# Fitting a nanobody to a Vibrio DUF2787 protein

The target is a DUF2787 domain-containing protein from Vibrio. Its site combines a helical face, running from N114 to M132, with neighbouring strands and loops that include G54, W55 and H56.

Target sequence: MKMIFTTEKLLLPVTTDLQGKLEQIANQHDLPTASTRALTYNFRDASYSAEDGGWHPVEIRIEQHQERWHFSYITDFSYVGYPYPELVKEVDFDFANGEAAFLYMPPQPISDTNVIDFYQMWELNFMTYLHMDVYDEITITID

Starting nanobody: DVQLVESGGGLVQPGGSLRLSCAASESIFSNNFMAWYRQGPGEQRELVAVISSGGNTYYADSVKGRFTISRDNAKNMVYLLMSNLRPEDTAVYYCNRLMGGPWGQGTQVTVSS

The two are predicted to dock like this:
Amino acid sequence: MKMIFTTEKLLLPVTTDLQGKLEQIANQHDLPTASTRALTYNFRDASYSAEDGGWHPVEIRIEQHQERWHFSYITDFSYVGYPYPELVKEVDFDFANGEAAFLYMPPQPISDTNVIDFYQMWELNFMTYLHMDVYDEITITID
Amino acid sequence: DVQLVESGGGLVQPGGSLRLSCAASESIFSNNFMAWYRQGPGEQRELVAVISSGGNTYYADSVKGRFTISRDNAKNMVYLLMSNLRPEDTAVYYCNRLMGGPWGQGTQVTVSS
């Protein structure tokens, strides 16, 4: 299966490496992408907990419009709070609304140079973790 | 197991400098991007700086031009050189791999006139 991602209106410099990995994962899940409107990828380290640490969950949503895939959001989560930790959004790159949110900070335009610079570091790190196979639970939700 | 040890904090006057150190276990340090975070009194933890395994850096706007992150891959050490310190830099400072845990105890930095 081939996934063609849009090259226009890409608000962050999402690499072809990430795009290719998402295609590879969809193929491993044997998904019918030709008729599928949206995919939501969830990457988890099953042992991650507030007490013991581990790797943060990541969720990536892509949507197909006119046979081209567009990113909707990329979100990184962490446990926060005491005595009852909850999993909350630590970093949220919201392509649909053009905003980036960092935990405990006001939303910023996704086009800010600082956001773009952080995204590049974030994505390279995420790709490194994917190559290390740190996520032992990868699931896809189809819409 | 002790996986992260932050040190080098202390009391300093505004305009002063401090150098923080982080000793990380090999499992935390190797091939990972390393970061410094801070948590001020009554505040939540926020990202301060990141350094890639190859030495590329990122800084939060609040510290750009004043703080320098560095790493010594042979010693599994990460450093934060803080210059021109301000009262709002008062916090417990933590190091960690980016997008992961667990957390160390941190090191206290107090900037007070």

Residues are numbered sequentially along each chain, without an antibody numbering scheme. All structures and effects on binding are computed estimates, untested by experiment.

At the outset, the binder's F33, L47, V50 and Y58 lie against the helical face, while its CDR3 loop reaches across to the target's G54 and H56. Each candidate mutates the baseline, meaning the best binder so far, and is compared with it.

## 1. Is binding impaired by V50M?

Yes, severely, the prediction says. V50, in CDR2, rests against the target's M121, and with methionine there the binder has no reliable modelled placement. A short, branched side chain may fit this space where a longer one crowds it. Valine stays.

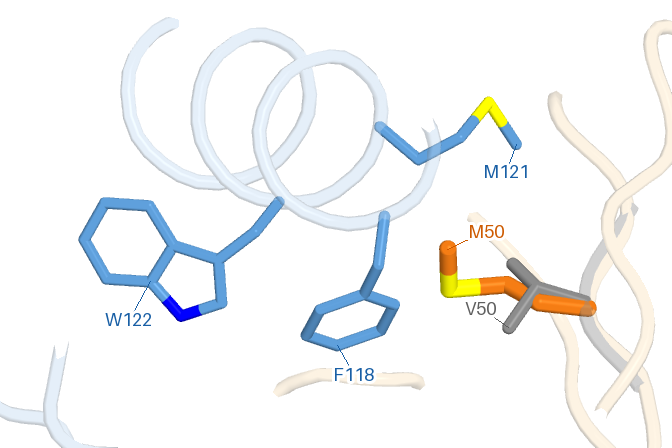
V50M laid onto the baseline pose near F118, M121 and W122, with the old side chain gray, the new one orange and target residues blue. These views use one predicted model apiece and draw its polar contacts as dashes; only those that persist from model to model count as bonds in the text.

## 2. Would G101E be a favourable change?

No, it is predicted to be unfavourable. G101, in CDR3, forms a backbone-to-backbone hydrogen bond with the target's G54. Glutamate leaves the pose uncertain, perhaps because its long side chain is hard to accommodate so close to the target's loop. The baseline is unchanged.

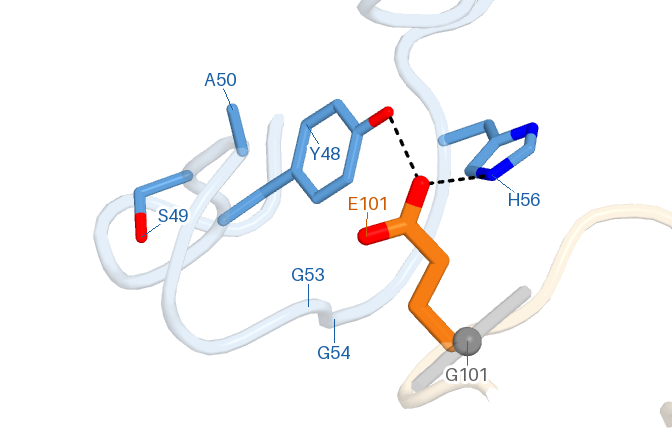
G101E beside the target's Y48, G54 and H56.

## 3. What does G100Y do to target engagement?

It probably strengthens it. G100, in CDR3, only grazes the target's G54 and H56, whereas tyrosine settles against G54 and W55. The binder's R97 loses its contact with W55, but its G101 gains a backbone hydrogen bond to the target's H56.

A flat aromatic ring plausibly covers surface that glycine leaves bare. G100Y enters the baseline.

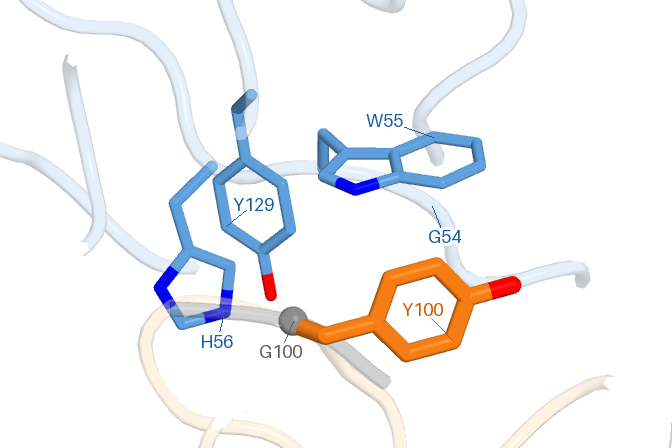
G100Y with the target's G54, W55, H56 and Y129.

## 4. Does G101L impair binding?

Yes, the predicted loss is large. The binder's G101 now hydrogen-bonds through its backbone to both G54 and H56 of the target, and leucine yields no trustworthy pose. A bulky, nonpolar group seems ill-suited to this close, polar contact, so it is dropped.

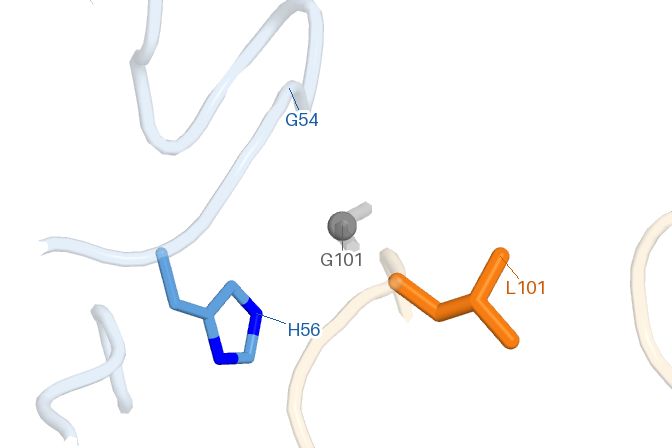
G101L next to the target's G54 and H56.

## 5. Is Y100L a favourable swap?

No, it is computed to be strongly unfavourable. The binder's Y100 lies against the target's G54 and W55, and with leucine the complex cannot be modelled with confidence. Since glycine was tolerated here, lost contact alone is an unlikely explanation: leucine's branched shape may clash where a flat ring fits. Tyrosine remains.

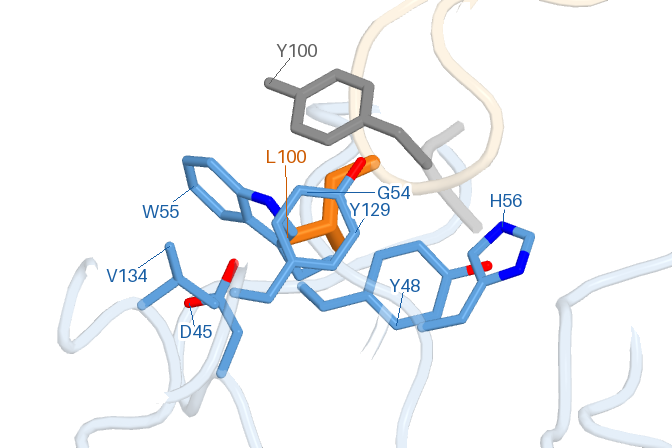
Y100L laid onto the baseline pose near the target's G54, W55, H56 and Y129.

## 6. What follows for engagement from M99Q?

Probably much weaker engagement. M99, in CDR3, pairs its backbone with the target's H56 and sets its side chain against W122. Glutamine is similar in length and could in principle keep the backbone bond, yet no convincing pose emerges. That suggests the nonpolar side chain itself matters, and methionine is retained.

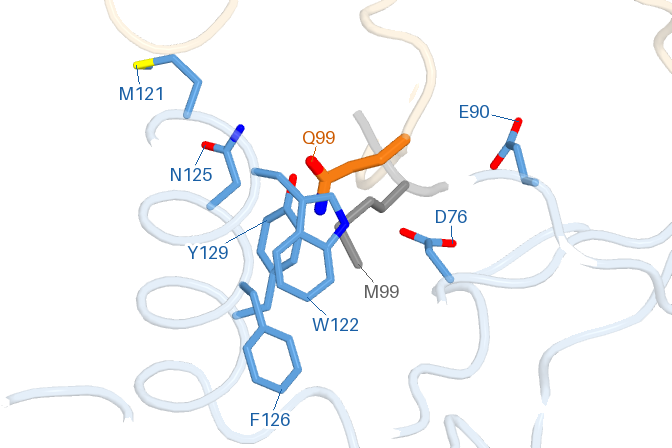
M99Q among the target's D76, E90, W122 and Y129.

## 7. Is binding impaired by G101D?

Not at all; it is predicted to be enhanced. Aspartate keeps glycine's backbone pairing with the target's G54, hydrogen-bonds to Y48 and H56, and nestles against Y48. The binder's M99 also gains contact with the target's H56. In exchange, the binder's L98 loses a backbone hydrogen bond to target N125, and its P102 leaves target G53.

A short carboxylate seems to reach these polar partners neatly, while glutamate, tried before Y100 was in place, may be too long, and leucine's side chain cannot hydrogen-bond. G101D is carried forward.

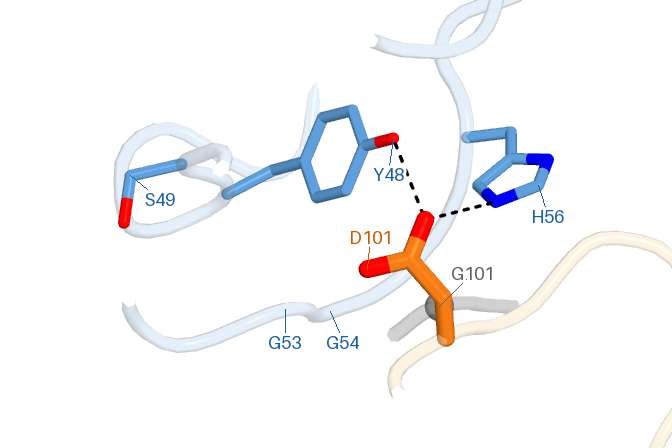
G101D with the target's Y48, G54 and H56.

## 8. Would Y58R be good for binding?

No, the model finds it highly unfavourable. Y58, in CDR2, hydrogen-bonds to the target's N114 and leans on N114, D117 and F118. Arginine could in principle pair with the acidic D117, but it gives no dependable pose. The ring's combination of broad surface and a hydroxyl is probably hard to replace, so Y58 stays.

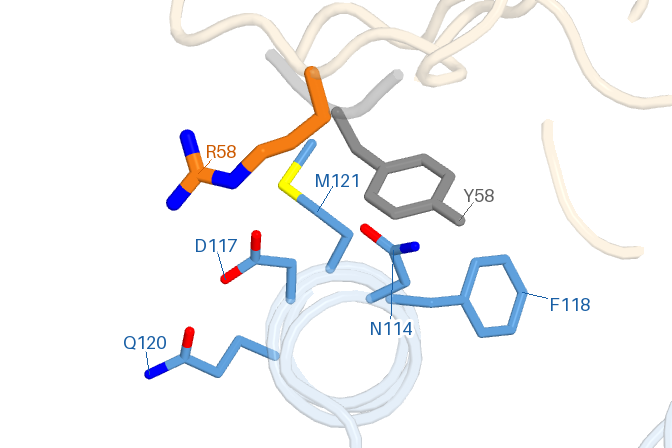
Y58R near the target's N114, D117, F118 and M121.

## 9. How does Y100N affect engagement?

It probably weakens it. Where the binder's tyrosine sits snugly on the target's G54 and W55, asparagine merely brushes them, along with H56 and Y129. The binder's D101 gains a hydrogen bond to the backbone of target G54, but that apparently cannot make up for the missing ring. The baseline holds.

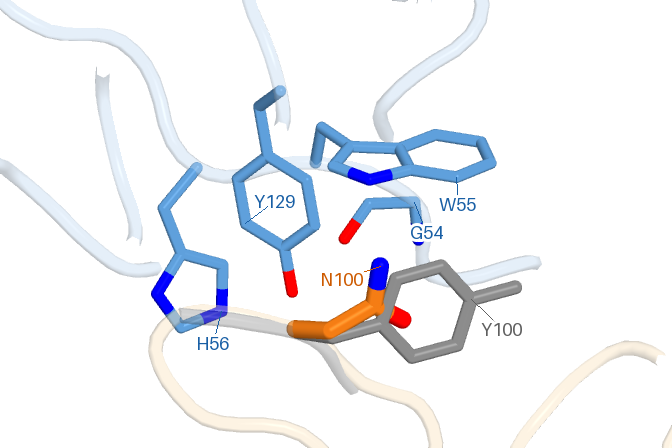
Y100N beside the target's G54, W55, H56 and Y129.

## 10. Does L98F harm binding?

No, binding is expected to improve. L98, in CDR3, touches the target's N125 and makes a backbone hydrogen bond to Y129. Phenylalanine keeps both and extends to F118 and M121, likely filling a hydrophobic patch that leucine cannot span.

Nearby contacts shift too. The binder's F33 picks up target T128, its D101 presses against target H56, and its M99 trades packing against target H56 and W122 for E90. L98F joins the baseline.

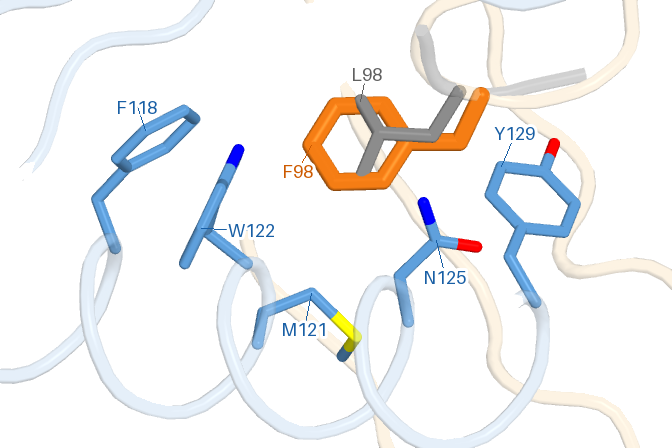
L98F with the target's F118, M121, N125 and Y129.

## 11. Is F33Q a helpful change?

No, the prediction is unfavourable. F33, in CDR1, spreads across the target's M121, L124, N125 and T128. Glutamine hydrogen-bonds to the backbone of M121 and still touches M121 and N125, but gives up L124 and T128.

The binder's Y58 and F98 also lose contact with target M121, although F98 gains a backbone hydrogen bond to target N125 and M99 regains target W122. Broad nonpolar coverage appears to be worth more here than the new hydrogen bonds. Phenylalanine is kept.

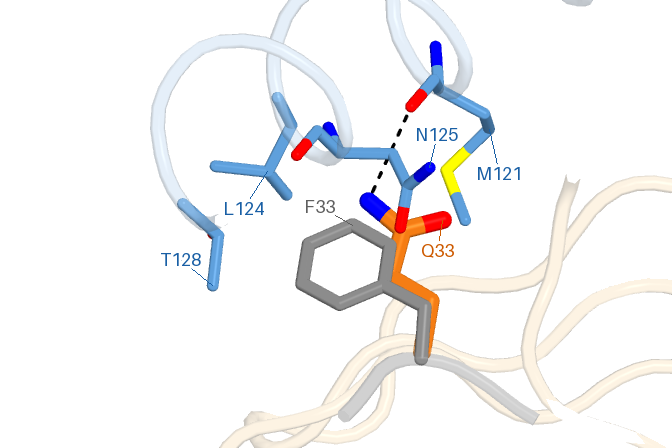
F33Q against the target's M121, L124, N125 and T128.

## 12. What is the consequence of T57I for engagement?

Probably little or none. Threonine and isoleucine alike only skim the target's M121 from this CDR2 position, so the added hydrophobicity seems to have little to work on. The baseline keeps T57.

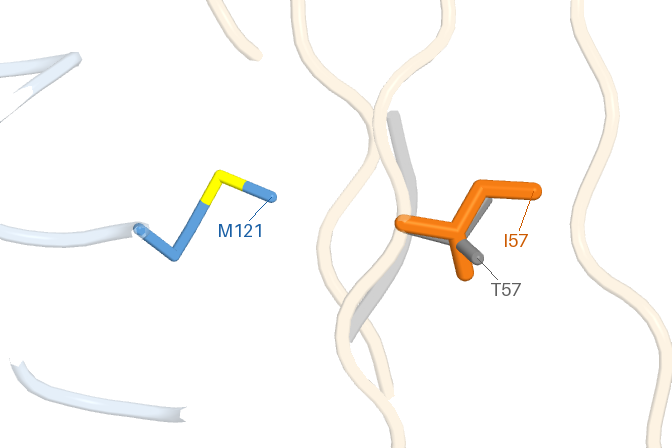
T57I near the target's M121.

## 13. Is binding impaired by N56Y?

No, it is predicted to be roughly preserved. The binder's N56, also in CDR2, makes glancing contact with the target's M121 and L124, and tyrosine just brushes M121. An aromatic ring apparently adds little at the rim of the interface, and the mutation is not adopted.

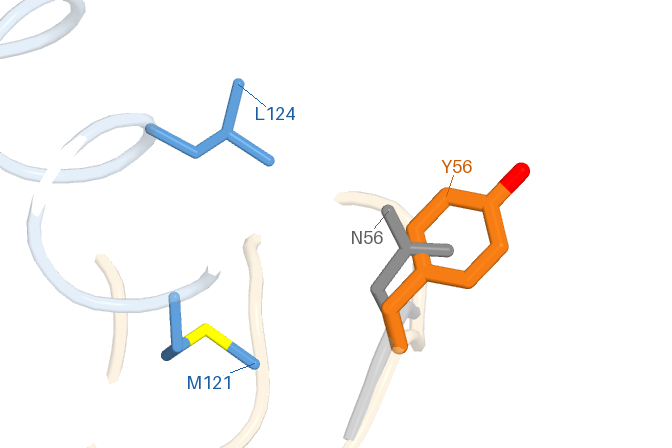
N56Y near the target's M121 and L124.

## 14. Would F98Q favour binding?

No, it is modelled as very unfavourable. The binder's F98 nests against the target's F118, M121 and N125, with a backbone hydrogen bond to Y129. Glutamine leaves no credible pose, presumably because a polar amide suits this largely hydrophobic spot poorly. F98 remains.

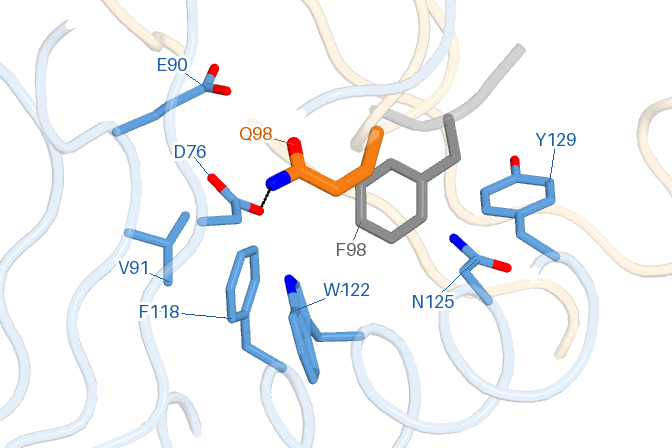
F98Q among the target's F118, W122, N125 and Y129.

## 15. What does F98G mean for engagement?

Probably far weaker engagement. Glycine removes the side chain that meets the target's F118, M121 and N125, and again the placement is unreliable. It may both leave a cavity and loosen CDR3. Alongside the leucine and glutamine results, this points to a need for nonpolar bulk. The baseline stands.

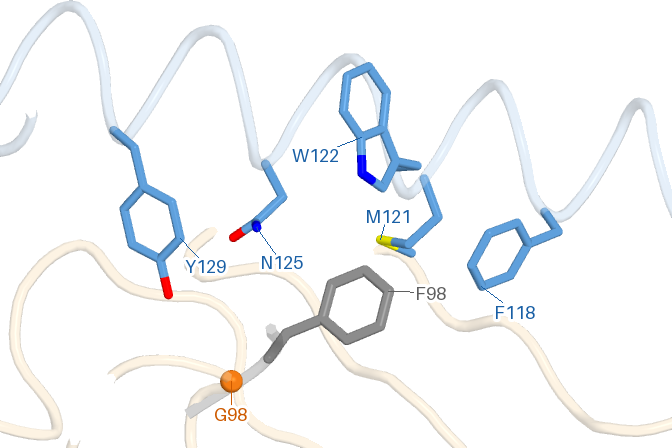
F98G laid onto the baseline pose near the target's F118, M121, N125 and Y129.

## What the target wants

The best design overall carries L98F/G100Y/G101D, all in CDR3. It is predicted to bind far better than the starting nanobody, with a confidently modelled interface.

Final nanobody: DVQLVESGGGLVQPGGSLRLSCAASESIFSNNFMAWYRQGPGEQRELVAVISSGGNTYYADSVKGRFTISRDNAKNMVYLLMSNLRPEDTAVYYCNRFMYDPWGQGTQVTVSS

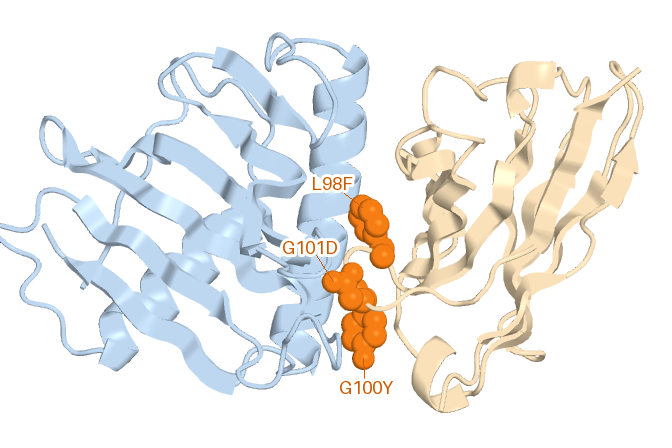
The final complex, with the target pale blue, the binder pale orange and the side chains changed by L98F/G100Y/G101D as orange spheres.

On the helical face, around the target's F118, M121 and N125, the predictions favour nonpolar coverage: aromatic rings at binder positions 33, 58 and 98, and a compact valine at 50. Beside the target's Y48 and G54 to H56, they favour methionine at binder position 99, a flat aromatic ring at 100 and a short, hydrogen-bonding aspartate at 101, with the backbone pairings to target H56 and G54 intact.

They argue against glutamine at binder positions 33, 98 and 99, glycine at 98, arginine at 58 and methionine at 50, as well as leucine or asparagine at 100 and leucine or glutamate at 101. Binder positions 56 and 57 tolerate the larger side chains tried, but offer no predicted gain.